Shaping a helical minibinder against CIA30

How does a small helical protein hold a surface that is both greasy and charged? This site on Complex I intermediate-associated protein 30 (CIA30), from Cognatiyoonia koreensis, mixes aromatic rings with arginines and a lysine across its strands and loops. A binder must cover the rings without stranding the charges away from water.

The target sequence is: MLLEDFSDGAERRWQYLSDRVMGGVSDGGAVIGQEDGARFALLAGDVSTANNGGFIQLRRDLVTALPANSTGLEMTVRGRNGPYFVHLRTRDTRRPWQFYQAQFPTSEGWTDVALTWADFSAKGRGLTATLAPTDIVSIGLVAYGRDHAAEVAIRSITVTQD

The starting design, a 90-residue minibinder, is: QLPPSMSPAERIEYAKKRVAAINRWIGIVEKRLAKIDEDSEEAEDLRDLLEELEELKRRYEEEGDEENDEEFFIFGMYIAALLKEEEEEQ

All the structures and binding effects here are computed, and none is measured. Every change is made in the binder, and each mutant is compared with the working design, the best so far.

What happens when Ala81, in the third helix, changes to Glu? Predicted affinity is higher. Alanine only grazes the target's Leu17, whereas glutamate rests against it and forms a salt bridge with the target's Arg89. Reaching that positive charge probably helps, and Glu81 enters the working design.

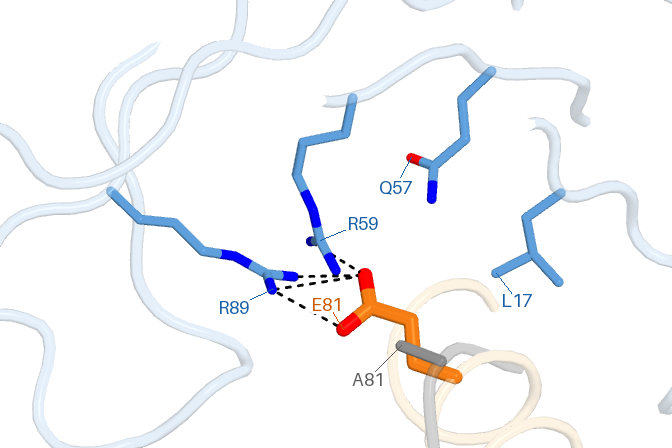
Ala81 to Glu near the target's Leu17, Gln57, Arg59 and Arg89, with the old side chain gray, the new one orange and target residues blue. Each close-up shows one of several predicted models, with close polar atoms joined by dashes; only those that persist from model to model count as bonds in the text.

What about Leu49 to Tyr in the second helix, with Tyr78 to Trp in the third? Predicted affinity holds about level. Position 49 loses its contact with the target's Trp97. Trp78 leaves the target's Pro96 but hydrogen-bonds to the Trp97 backbone and reaches Phe99 and Gly124. Gains and losses may cancel, and neither change is kept.

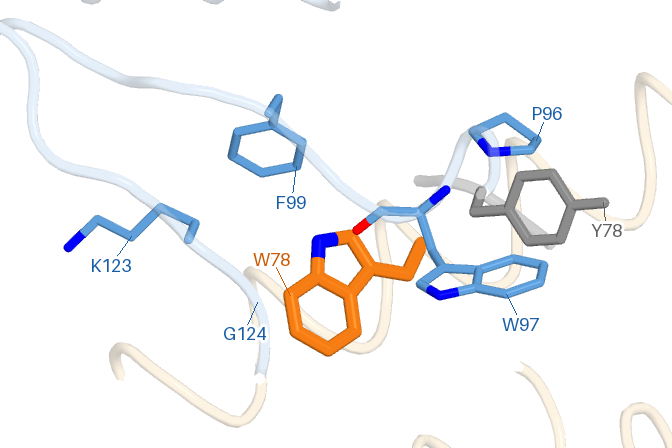
Tyr78 to Trp beside the target's Pro96, Trp97, Phe99 and Gly124.

How do Asp45 to Asn and Phe73 to Tyr fare together? Predicted affinity is much higher. In the second helix, position 45 trades a salt bridge with the target's Arg94 for contact with Pro96. Tyr73 stays against the target's Tyr144 and Gly145 but leaves Thr49, while the binder's Glu52 gains a salt bridge to Arg95. These shifts hardly explain so large a gain, and neither change can be credited alone. Both join the working design.

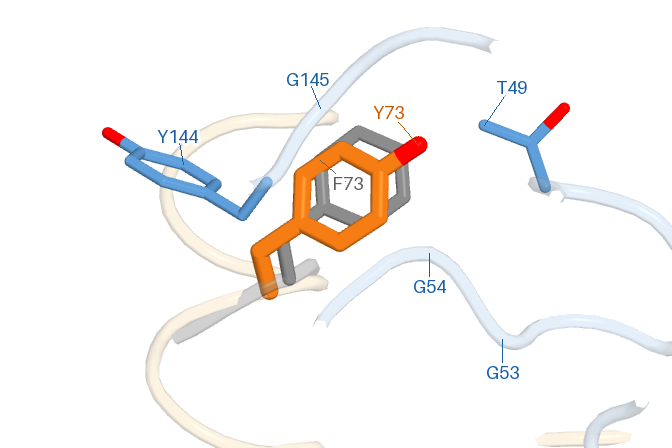
Phe73 to Tyr among the target's Thr49, Gly53, Tyr144 and Gly145.

Suppose Glu52, in the second helix, becomes Phe? Predicted affinity is far lower. The ring keeps contact with the target's Trp97 and lies against Arg125, but the salt bridge to Arg95 is gone. Between these arginines, a negative charge seems worth more than added nonpolar surface, so Glu52 stays.

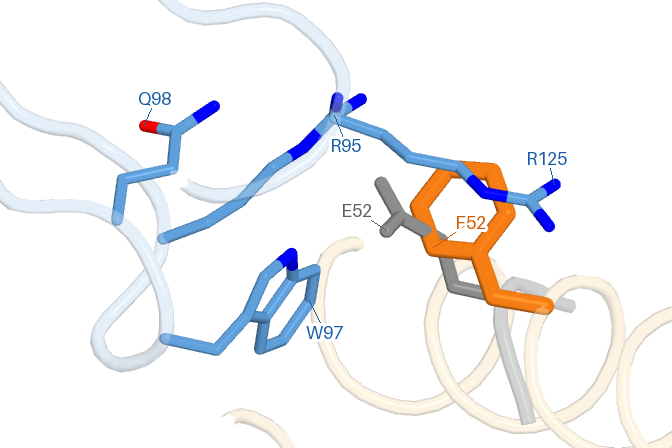
Glu52 to Phe near the target's Arg95, Trp97 and Arg125.

And Asp37 to Gly, together with Ile74 to Val? There is little difference in predicted affinity. Position 37 sits in a loop and makes no lasting contact with the target either way. The shorter Val74 loses the target's Lys123 but still meets Trp97 and Phe99, which may suffice. The working design is unchanged.

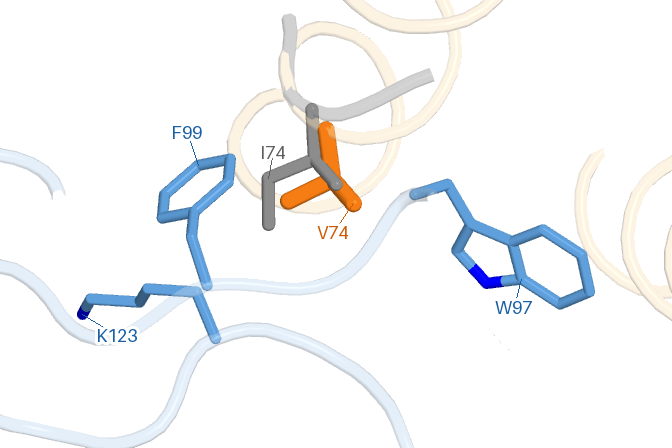
Ile74 to Val beside the target's Trp97, Phe99 and Lys123.

What follows from Tyr78 to Phe and Lys84 to Ile? The mutant has much lower predicted affinity. Phe78 retains the target's Pro96 and Trp97, and Ile84 adds Val21 to the existing Leu17 contact, although the binder's Asn45 slips off Pro96. Both changes remove a polar group, but the contacts do not clearly account for the drop or assign it to either one. Both are discarded.

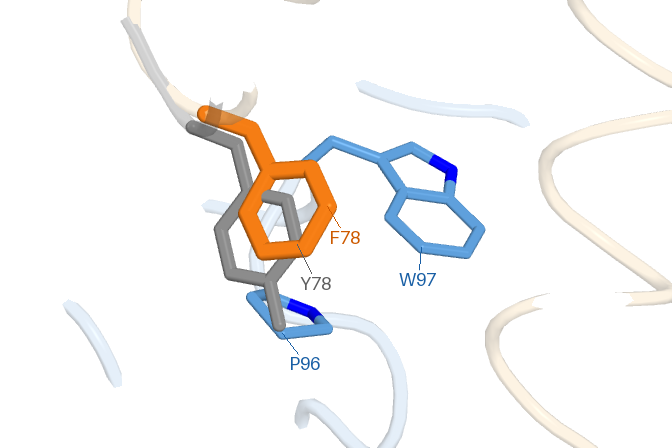
Tyr78 to Phe against the target's Pro96 and Trp97.

How does the binder respond to Glu52 to Thr with Phe75 to Ala? Predicted affinity ends up far lower. Thr52 still touches the target's Trp97 but cannot form the salt bridge to Arg95, and Ala75 is too short to reach Trp97 as the phenyl ring does. Either loss could matter, and the pair is set aside.

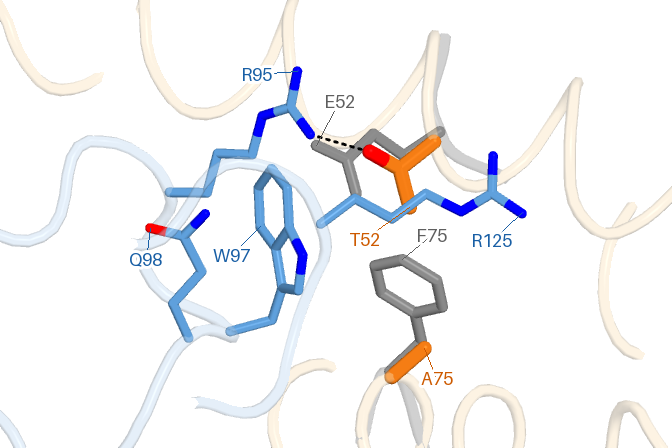
Glu52 to Thr and Phe75 to Ala near the target's Arg95, Trp97 and Arg125.

What does Leu83 to Ile do, late in the third helix? Predicted affinity is essentially unchanged. Both isomers nestle against the target's Val21 and Met22, suggesting that this nonpolar patch accepts either branching pattern. Leucine remains.

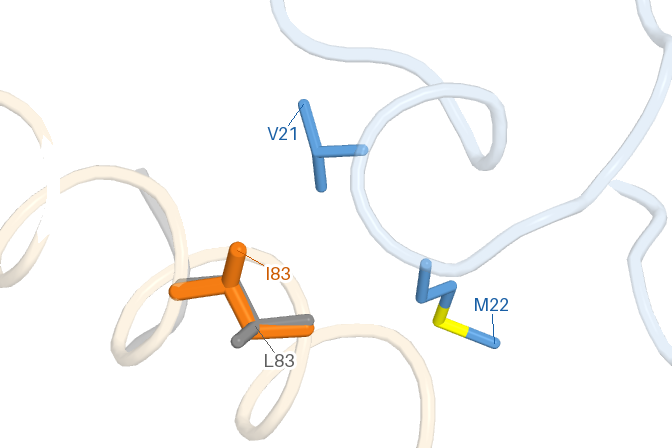
Leu83 to Ile against the target's Val21 and Met22.

Now what of Phe75 to Met? This gives lower predicted affinity. Methionine still reaches the target's Trp97, but the binder's neighbouring Ile74 loses contact with it. A flat, rigid ring probably supports the fit around this tryptophan better than a flexible chain, and Phe75 is retained.

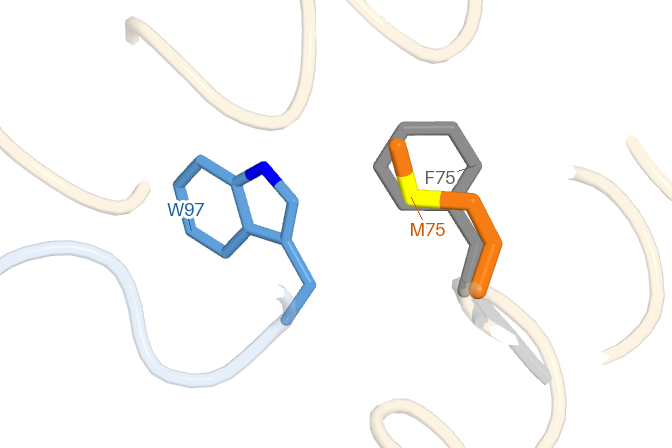
Phe75 to Met beside the target's Trp97.

What if Glu70, early in the third helix, becomes Ser? Predicted affinity is lower. Glutamate lies along the target's Lys123 and pairs with its charge, while the short, neutral serine finds no lasting partner. The lost salt bridge is the likely cause, so the working design keeps Glu70.

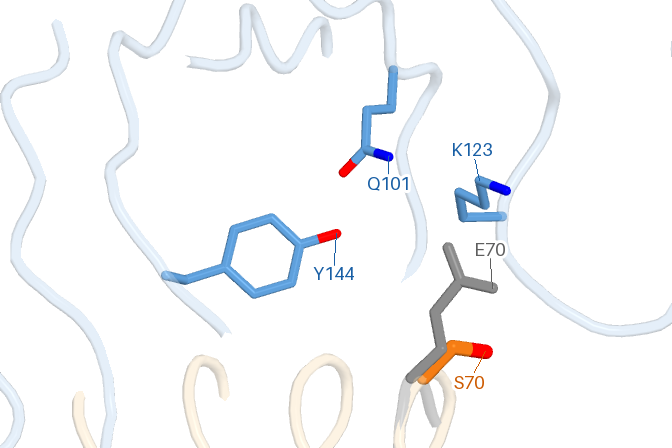
Glu70 to Ser near the target's Gln101, Lys123 and Tyr144.

Where does Met77 to Phe, midway along that helix, lead? It leads to higher predicted affinity. Methionine touches the target's Phe55, His87, Val142 and Tyr144, and phenylalanine keeps them all while adding Phe99. Backbone groups also gain hydrogen bonds, linking the binder's Tyr73 to the target's Gly53 and the binder's Lys17 to the target's Asn52. The binder's Glu52 switches its salt bridge from Arg95 to Arg125. A ring appears to fill this largely aromatic hollow better, and Phe77 is carried forward.

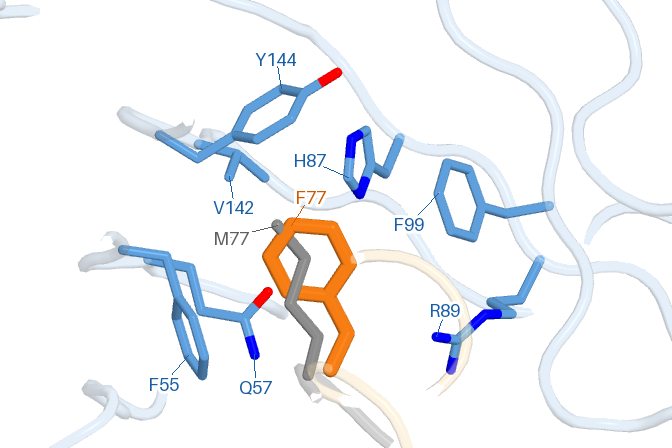
Met77 to Phe among the target's Phe55, His87, Phe99, Val142 and Tyr144.

What comes of Leu49 to Phe plus Gly76 to Met? Predicted affinity scarcely moves. Phe49 meets the target's Trp97 as leucine does. Where glycine only brushes the target's Met22 and Phe55, methionine settles against both and against Gly53. However, the binder's Glu81 loses its salt bridge to Arg89, perhaps offsetting the added contact. Neither change is adopted.

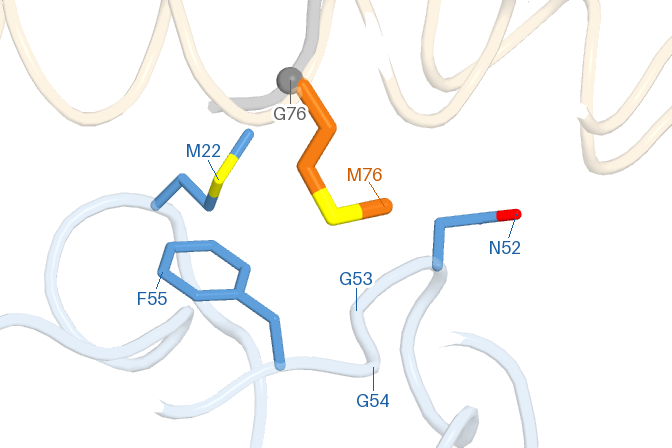
Gly76 to Met near the target's Met22, Gly53 and Phe55.

And Gln1 to Asn, at the binder's tip? Predicted affinity stays much the same. Glutamine has no regular partner on the target, and asparagine only skims Arg146, so this end probably contributes little. Gln1 stays.

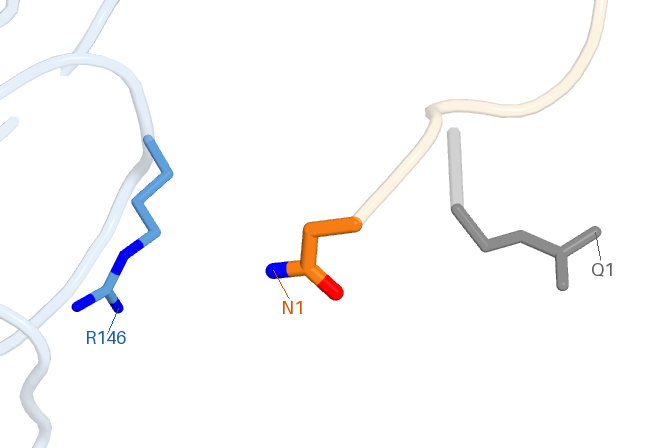
Gln1 to Asn near the target's Arg146.

How about Phe72 to Tyr alongside Tyr73 to His? Here predicted affinity is lower. Position 72 loosens its contact with the target's Asn52. His73 keeps the target's Tyr144 and Gly145 but loses Gly54 and the hydrogen bond to Gly53. The binder's Lys17 and Arg18 also lose their hydrogen bonds to Asn52. A looser grip on this loop plausibly explains the result, though the changes cannot be separated, and both are dropped.

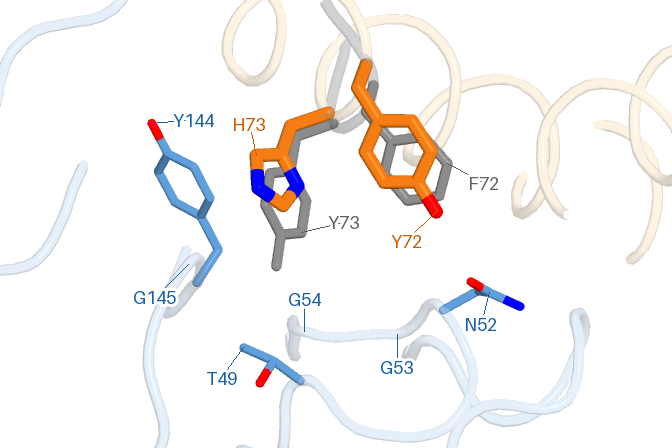
Phe72 to Tyr and Tyr73 to His beside the target's Asn52, Gly53, Gly54, Tyr144 and Gly145.

What does Ile74 to Val do on its own? Predicted affinity is about the same. This time valine keeps isoleucine's contacts with the target's Trp97, Phe99 and Lys123, so the extra carbon seems dispensable. The working design retains Ile74.

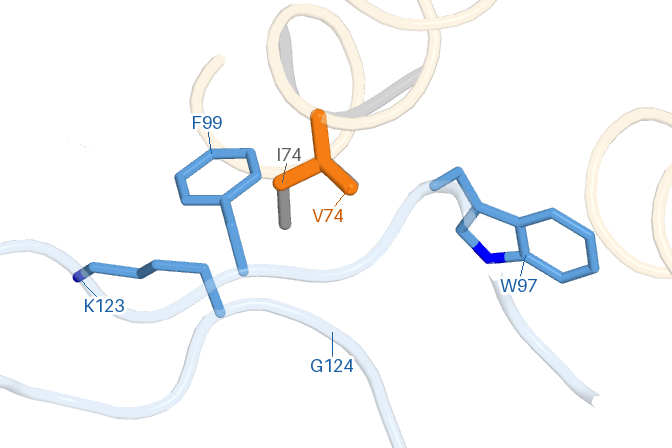
Ile74 to Val near the target's Trp97, Phe99, Lys123 and Gly124.

The best design overall combines Ala81 to Glu, Asp45 to Asn, Phe73 to Tyr and Met77 to Phe. Its predicted affinity is much higher than that of the start, and its interface is modelled with confidence.

Its sequence is: QLPPSMSPAERIEYAKKRVAAINRWIGIVEKRLAKIDEDSEEAENLRDLLEELEELKRRYEEEGDEENDEEFYIFGFYIAELLKEEEEEQ

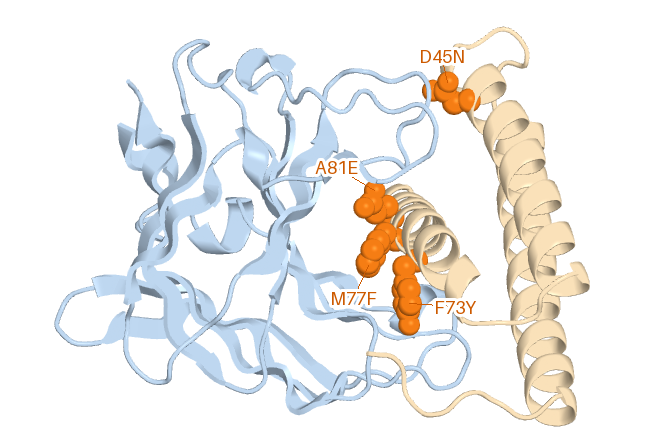
The final complex, with the target pale blue, the binder pale orange and side chains that differ from the start shown as orange spheres.

So what does this target want? The predictions favor a third helix that presents aromatic rings, with Phe77 in the hollow around the target's Phe55, Phe99 and Tyr144, and Phe75 and Tyr78 against Trp97. Phe72 and Tyr73, helped by the first helix, hold the target's Asn52 to Gly54 loop. Asn45 lies by the target's Pro96, though its benefit is seen only together with Tyr73. Positions 74 and 83 accept either of the branched nonpolar side chains tried at each.

Around this core, the predictions favor glutamates facing positive charges: Glu52 by the target's Arg95 and Arg125, Glu70 by Lys123, and Glu81 by Arg59 and Arg89. They argue against neutralizing those glutamates, removing the ring at 75, loosening the Asn52 loop contacts, or stripping the polar groups from 78 and 84 together. Extra bulk alone does not reliably raise predicted affinity.